A minibinder against an MCBG-like protein from Bacteroidota

The starting design is a 90-residue minibinder that lays its first two helices across a site made mostly of target loops.

Target sequence: MMVYQEDQEFQKVDYTEKGFPQGSYESCTFIDCNFSNTDLSTCNFTDCDFKGCNLGMAKLSNTVLNDVRFNECKLLGLHFEDSNRVLFSVKFKKSNLHLSCFYQLKMKQTSFLECQLEEVDFTETDLTSAVFEQCNLAGAVFDNTILEKANFCSSFNFQINPNQNKMKQAQFSRTELAGLLGSFPIKIV

Starting binder: MEDLKERFKVIKYLPYKLIDRDINPKRRKHLVKRIKRRVRVPNKRLNKNPDDESKEFRREYIDFFREMADQYKDSDPIVYEELKEILKLL

Predicted structure:
């Protein structure tokens, strides 16, 4: 590890040209920082907040995201599946995760609040008791996904095949139930 | 058009994961399936709204995957064949 930072706040820093100092960041806050296309590989973020940051297409190879919160962030095309899978705990609020992937991650009780989740890949993700509050799930992939007790009541545009996913006690709004029927050869009017 | 530019940037990175020597067959199969799914979406949009800029982005997709396939034709036949299947969707 090259750098250790604790209890620091970083505001409006642009890491796109000179890169991000590799190291461990504990209880740090990043506000309005630009990590677009930045190599965050092997960094350790523990108990960190990202607010108003752009992390689009950042590289997350072996990155630790342990108890990390993203608020109002642009998280386009992130490969969360490349991060440290044992120390993975995240929460998302008002963030855009378009085209990101959570393949095979353990994400029990994860909260997605007011997020854009278009075309996000949740293949083989453990989302037991996860909460999707007011999320747009258009094109999101649920394939062999564990959704037991997951809450979709205020979310929309999802297409989830009940025969391909574990959905015991998952909750859905009546108005969005058509999203569970897409694999059937029927017309819904 | 900006939406297609952003999508191309994301999809362009995915084939490099196919050459990861630590990738196992199950992860490779999932990655190929993900690429195919994401390539099909731009094609549907281009077919509905053909203009000069949209055609240029489609050509960039084709050129990118063709060049990638040529790079691995002799060195990694498995990756080569998977990229050829992706090209059939374009």
């Amino acid at each position: 590890m090259m750098v250790y930072q604790e209890d620091q706040e970083f505001q409006k820093v642009d890491y796109t040209e000179k890169g991000f100092p590799q190291g461990s960041y504990e209880s740090c806050t990043f506000i309005d920082c630009n990590f677009s296309n930045t190599d965050l590989s092997t960094c350790n973020f523990t108990d960190c907040d990202f607010k108003g940051c752009n992390l689009g297409m950042a590289k997350l190879s072996n990155t630790v995201l342990n108890d990390v919160r993203f608020n109002e962030c642009k998280l386009l095309g992130l490969h969360f599946e490349d991060s440290n899978r044992v120390l993975f705990s995240v929460k998302f609020k008002k963030s855009n995760l378009h085209l990101s992937c959570f393949y095979q991650l353990k994400m029990k009780q994860t909260s997605f609040l007011e997020c854009q989740l278009e075309e996000v890949d949740f293949t083989e993700t453990d989302l037991t008791s996860a909460v999707f509050e007011q999320c747009n799930l258009a094109g999101a992939v649920f394939d062999n996904t564990i959704l037991e007790k997951a809450n979709f009541c205020s979310s929309f545009n999802f297409q989830i095949n009940p025969n391909q996913n574990k959905m015991k006690q998952a909750q859905f709004s009546r108005t969005e139930l058509a999203g569970l029927l897409g694999s059937f050869p029927i017309k819904i009017v | 058009m900006e939406d297609l530019k952003e999508r191309f940037k994301v999809i362009k990175y995915l084939p490099y994961k196919l050459i990861d020597r630590d990738i196992n067959p199950k992860r490779r199969k999932h990655l190929v399936k993900r690429i195919k799914r994401r390539v099909r979406v731009p094609n549907k949009r281009l077919n509905k709204n053909p203009d000069d800029e949209s055609k240029e982005f489609r050509r960039e997709y084709i050129d990118f995957f063709r060049e990638m396939a040529d790079q691995y034709k002799d060195s990694d036949p498995i990756v080569y064949e998977e990229l050829k299947e992706i090209l059939k969707l374009l």

On the binder's first helix, Glu6 and Val10 meet a patch around target Leu76, Tyr13 and Lys17 rest on target His79, and Arg7 pairs with target Glu119. The second helix presents His30 and a run of lysines and arginines to a largely acidic surface that includes target Glu81, Asp121, Glu124 and Asp143.

All structures and binding outcomes here are predictions from a modelled interface, not measurements. Each mutant carries substitutions in the binder and is compared with the template, the best design up to that point.

1. Arg7 to Glu, Lys26 to Ala and Arg27 to Lys together lower computed binding. The mutant cannot be placed reliably, so its contacts are unknown. In the template, Arg7 and Lys26 form salt bridges with target Glu119 and Glu124; reversing one charge and deleting the other plausibly costs both.

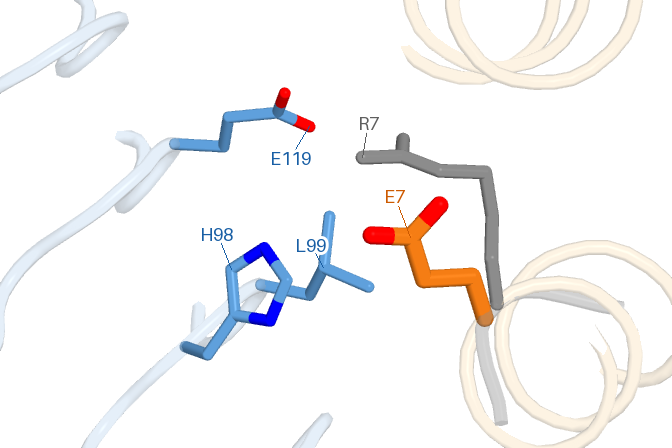
Arg7 to Glu near target His98, Leu99 and Glu119, with the old side chain gray, the new one orange and target residues blue. Only one of the repeated predictions is pictured each time, with dashes for its possible hydrogen bonds; the description keeps to bonds found in a majority of the models.

2. With Arg7 to Lys, Lys26 to Glu and Val41 to His, the mutant underperforms in silico. Its position on the target is uncertain. Lys7 keeps the positive charge, but Glu26 would face the like-charged target Glu124, a possible penalty that cannot be separated from the other changes.

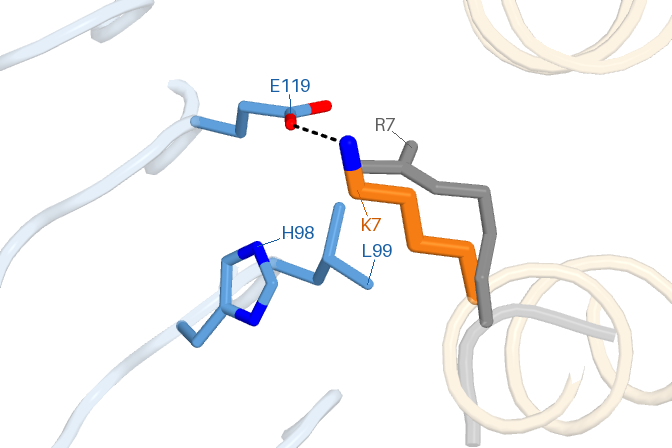
Arg7 to Lys beside target His98, Leu99 and Glu119.

3. Arg38 to Lys sends computed binding down. Arg38 lies against target Leu99 and hydrogen-bonds to the backbone of target Leu99 and Glu119. No dependable model of the mutant emerges, but charge alone seems insufficient: lysine lacks the reach and the spread of donors of a guanidinium group.

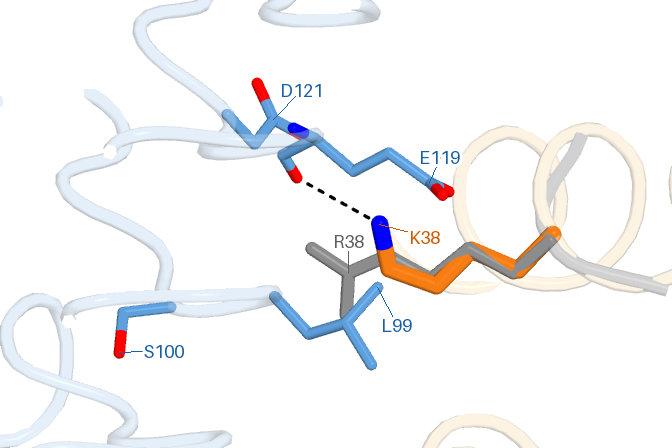
Arg38 to Lys among target Leu99, Ser100, Glu119 and Asp121.

4. Combining Leu14 to Asn with Arg27 to Gln underperforms badly in silico. Leu14 only grazes target His79, and Arg27 sits near the like-charged target Arg85. Those contacts do not explain so large a loss, and the mutant has no trustworthy placement.

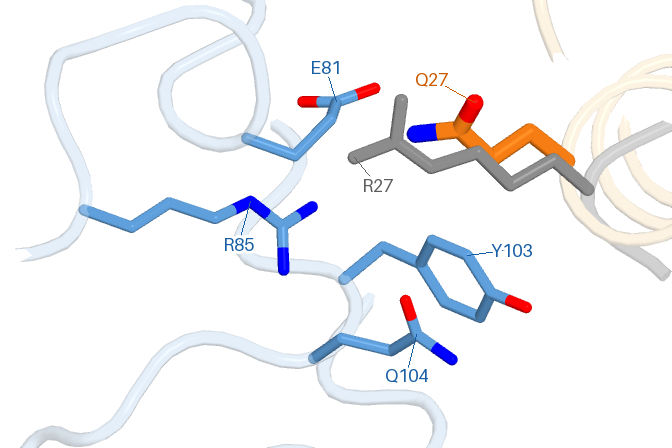
Arg27 to Gln near target Glu81, Arg85, Tyr103 and Gln104.

5. Tyr13 to His raises computed binding. Tyrosine rested on target His79, whereas the smaller imidazole lies against target Met57, and binder Arg27 gains a salt bridge to target Asp82. The smaller ring may let the helices settle slightly differently. His13 enters the template.

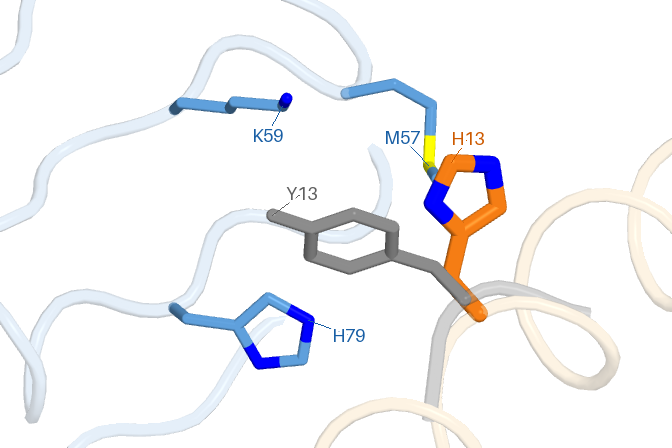
Tyr13 to His with target Met57, Lys59 and His79.

6. When His30 is changed to Leu, computed binding falls sharply. Histidine fits against target Tyr103 and Thr123 while hydrogen-bonding to target Asp121. The mutant's arrangement is unresolved, but leucine offers neither a flat ring nor a hydrogen bond, and the site probably needs at least one of these.

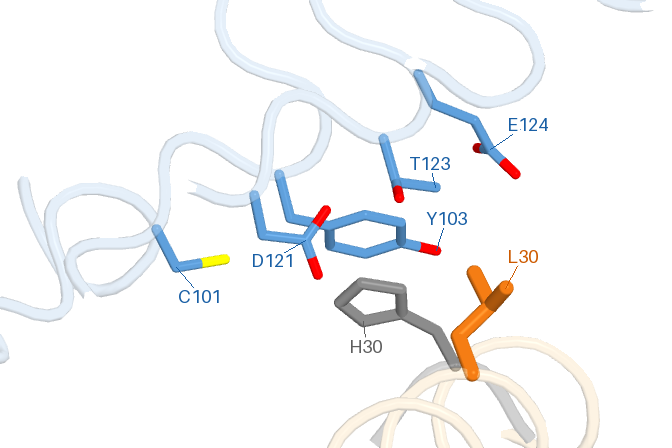
His30 to Leu among target Tyr103, Asp121, Thr123 and Glu124.

7. Lys17 to Phe with Arg27 to Gln leaves computed binding about level. Phe17 keeps contact with target His79 but cannot form lysine's salt bridge to target Asp82. Gln27 also gives up a bridge to Asp82, while escaping the repulsion from target Arg85. The template stays as it is.

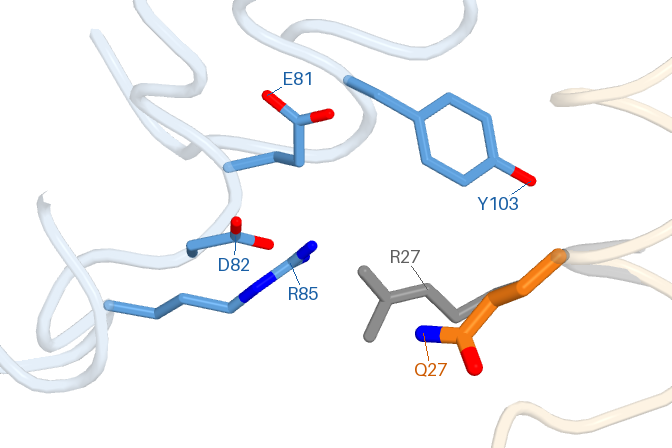
Arg27 to Gln beside target Glu81, Asp82, Arg85 and Tyr103.

8. Arg27 to Gln alone performs on a par with the template in silico and is not retained. Glutamine just brushes target Tyr103, and the lost attraction to target Asp82 may offset the lost repulsion from target Arg85. By comparison with mutant 7, Phe17 also makes little difference in this background.

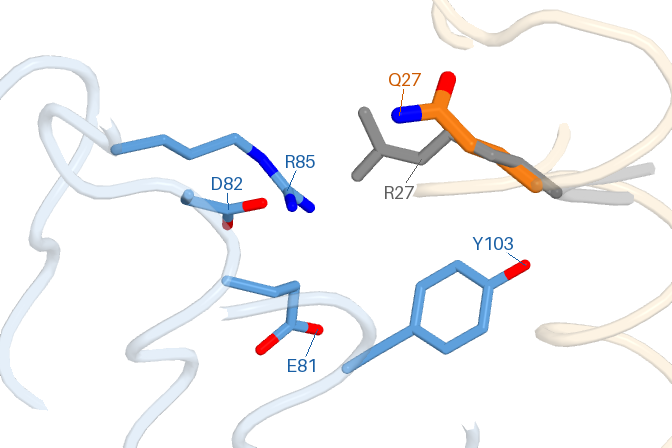
The single substitution Arg27 to Gln, with target Glu81, Asp82, Arg85 and Tyr103.

9. The mutant carrying Leu14 to Asn, Lys17 to Phe and Arg27 to Gln underperforms in silico. It differs from mutant 7 only by Asn14, which points to that residue. Asn14 hydrogen-bonds with target His79 and the backbone of target Gly77, but Phe17 loses its hold, and binder Glu6, Val10 and Arg34 part from target Leu76, Gly77 and Asp121, respectively. The new bonds appear to come at the expense of the wider fit.

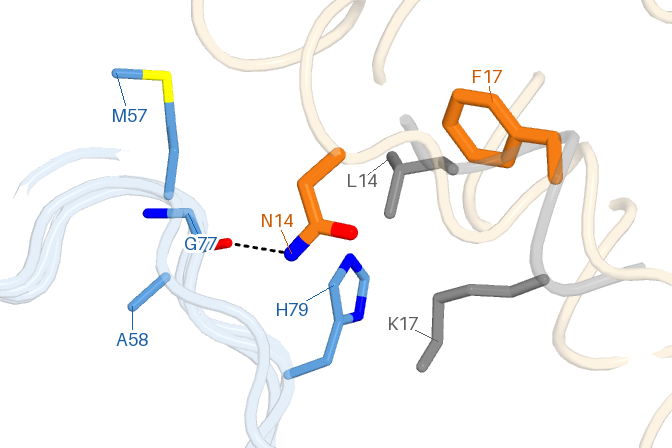
Lys17 to Phe and Leu14 to Asn near target Met57, Gly77 and His79, with the old binder laid onto the new pose.

10. Arg7 to Lys plus Arg34 to Pro brings a steep drop in computed binding. Arg34 had paired with target Glu81 and leaned on target Cys101 and Asp121. Proline within a helix breaks backbone hydrogen bonding, making it the likelier cause, though the mutant cannot be positioned with confidence and Lys7 may contribute.

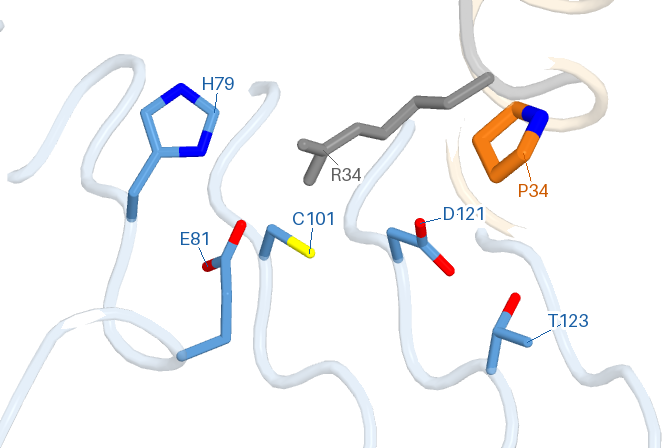
Arg34 to Pro facing target His79, Glu81, Cys101 and Asp121.

11. Glu6 to Asn, Leu14 to Phe and Lys33 to Arg give a mutant that underperforms by a wide margin in silico. The shorter Asn6 might lose touch with target Leu76, Phe14 might crowd target His79, and Arg33 might pair differently with target Asp143. Without a credible model, these remain guesses.

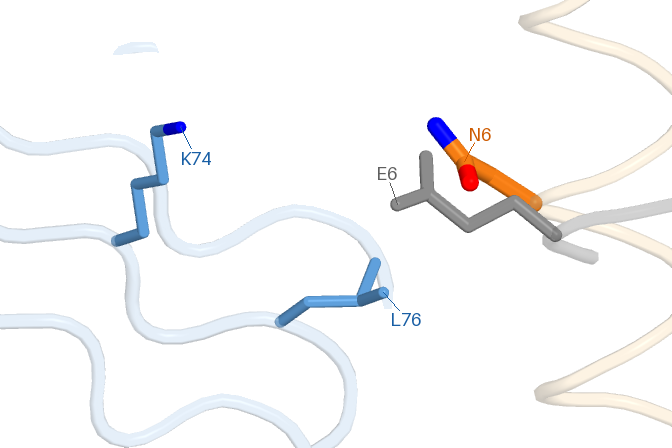
Glu6 to Asn beside target Lys74 and Leu76.

12. Computed binding goes down with Arg7 to Met, Lys26 to Tyr and Arg34 to Tyr. Met7 lies against target His98 and Leu99, Tyr26 hydrogen-bonds to target Glu124, and Tyr34 nestles among target His79, Cys101 and Asp121. However, the salt bridges to target Glu119, Glu124 and Glu81 are gone. Tyr34 also bonds to the backbone of target Leu99 while binder Arg38 loses that bond, suggesting competition for one partner.

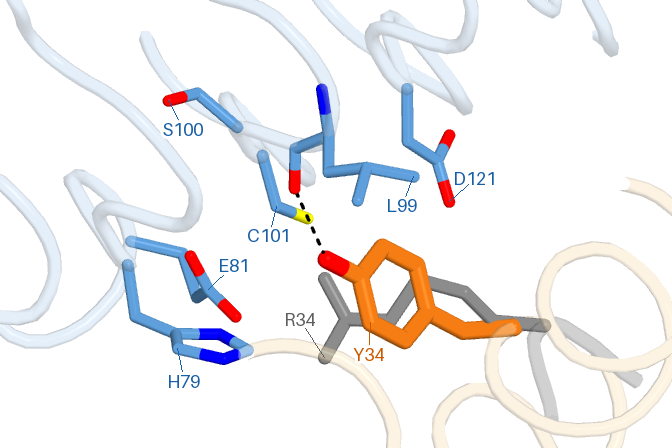
Arg34 to Tyr among target His79, Glu81, Leu99, Cys101 and Asp121.

13. Arg27 to Ala with Val41 to Leu outperforms the template in silico. Ala27 sheds both the attraction to target Asp82 and the repulsion from target Arg85, only skimming target Tyr103. Leu41, in a loop, loses valine's faint contact with target Glu119, and binder Val10 leaves target Gly77. The contacts do not account for the gain, especially as Gln27 removed the same charge without benefit. Both substitutions are carried forward.

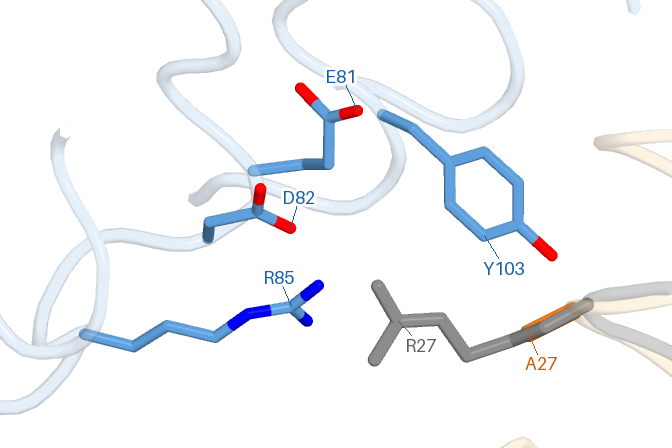
Arg27 to Ala near target Glu81, Asp82, Arg85 and Tyr103.

14. Leu14 to Asn, on its own, cuts computed binding heavily. Asn14 hydrogen-bonds to target His79, but binder Lys17 slips off that ring and binder Arg38 loses a bond to the backbone of target Ser100. Leucine scarcely meets the target, so its value may lie in holding the first helix in position.

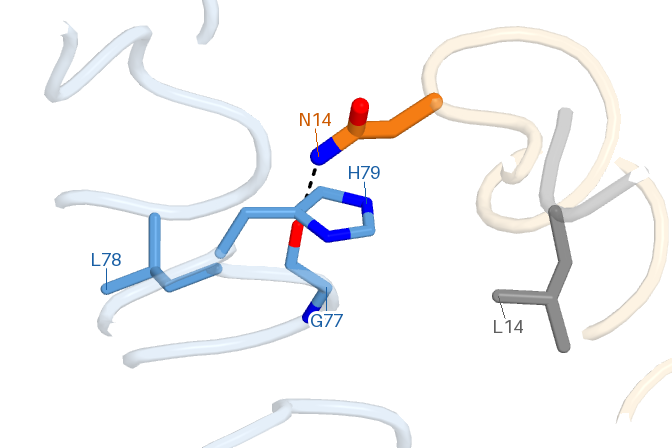
Leu14 to Asn beside target Gly77, Leu78 and His79, with the old binder laid onto the new pose.

15. For Lys17 to Phe, computed binding goes far down. The ring still rests on target His79 and binder Arg34 gains a hydrogen bond there, but the salt bridge to target Asp82 disappears. The same loss was tolerated in mutant 7, so the cost seems to depend on the background, here Ala27 and Leu41, for reasons the contacts leave open.

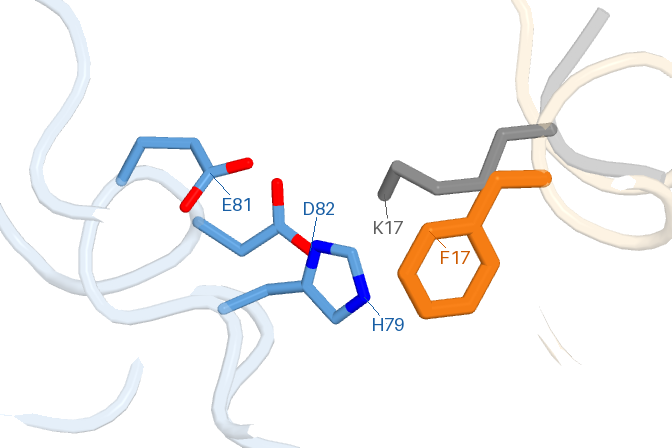
Lys17 to Phe with target His79, Glu81 and Asp82.

16. Pairing Leu14 to Asn with Leu41 to Lys underperforms severely in silico, and no reliable bound arrangement is found. Leu41 had no lasting target contact to lose. Asn14 was already very costly alone, so the effect of Lys41 cannot be read here.

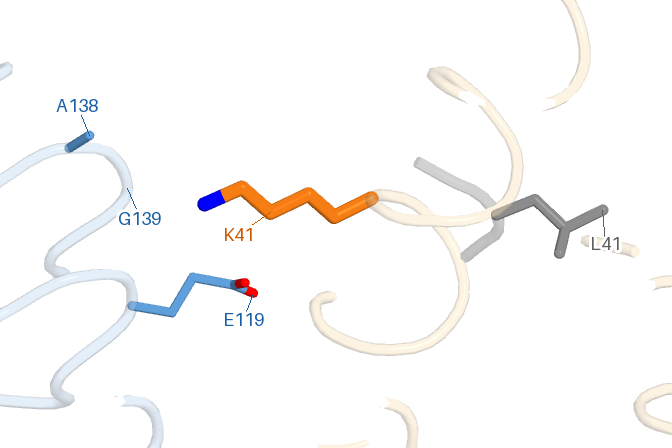
Leu41 to Lys near target Glu119, Ala138 and Gly139, with the mutant laid onto the earlier design's pose.

17. With Ala27 to Gln, Arg34 to Met and Lys36 to Leu, computed binding goes up. Met34 keeps the contact with target Cys101 but gives up target Asp121 and the salt bridge to target Glu81. Gln27 touches target Tyr103 as lightly as alanine did, and position 36 stays off the interface. A flexible, nonpolar methionine may suit Cys101, and leucine may steady the helix, but no substitution is isolated. All three join the template.

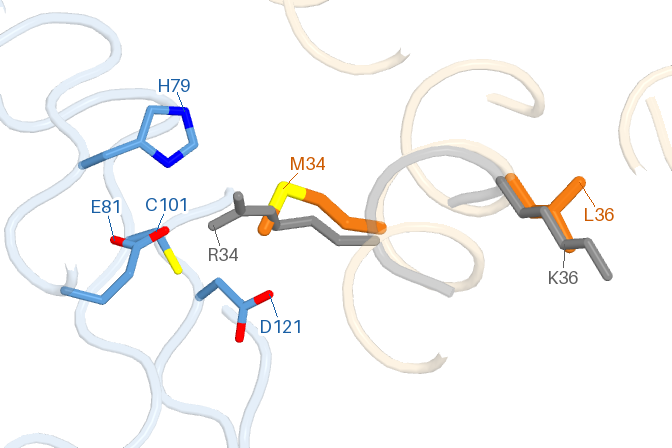
Arg34 to Met and Lys36 to Leu, with target His79, Glu81, Cys101 and Asp121.

18. Leu41 to Lys, Asp52 to Pro and Lys73 to Pro yield a mutant that greatly underperforms in silico. None of these positions holds a persistent target contact before or after. Both prolines fall in the binder's third helix, so a disturbed fold is a reasonable inference, although Lys41 may share the cost.

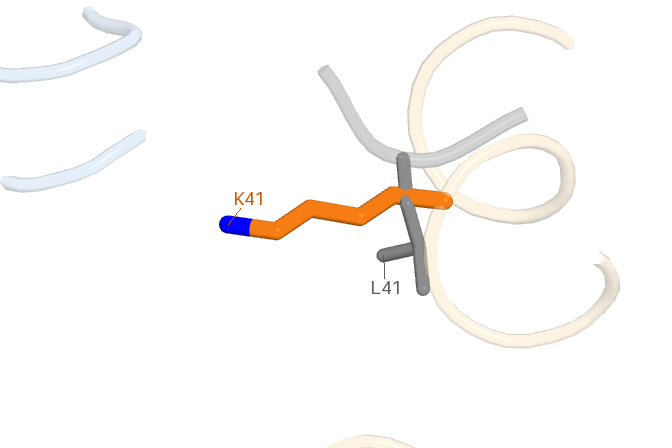
Leu41 to Lys, with no target residue close enough to be drawn.

Mutant 17 is the best design overall. It differs from the start by His13, Gln27, Met34, Leu36 and Leu41, and far outperforms it in silico, with a confidently modelled interface.

Final binder: MEDLKERFKVIKHLPYKLIDRDINPKQRKHLVKMILRRVRLPNKRLNKNPDDESKEFRREYIDFFREMADQYKDSDPIVYEELKEILKLL

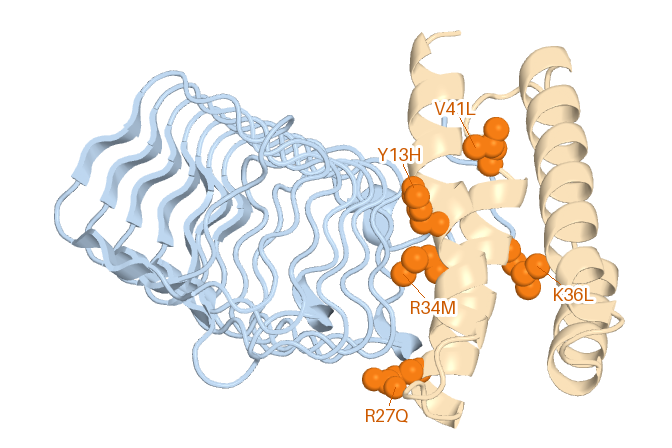
The final complex, with the target pale blue, the binder pale orange and side chains that differ from the start as orange spheres.

Against this target, the predictions favor nonpolar contact near the middle of the site, bordered by well-placed positive charges. On the binder's first helix, Val10 covers target Met57, Leu76 and Leu99, with Glu6 also against Leu76, and position 13 does better with histidine than tyrosine. Binder Arg7, Lys17 and Lys26 pair with target Glu119, Asp82 and Glu124, although only Lys17 was tested singly.

On the second helix, the predictions favor histidine at 30, for target Tyr103, Thr123 and Asp121, and arginine at 38, for the backbone of target Leu99 and Glu119. Binder Arg37 lies against target Val141. Charge is dispensable at 27 and at 34, where methionine meets target Cys101.

The changes to avoid are Asn14, Leu30, Lys38 and, depending on background, Phe17. Helical prolines and acidic side chains facing target carboxylates also look unfavorable, though they appeared only in combination. A new hydrogen bond is a poor guide to computed binding when neighboring contacts are lost with it.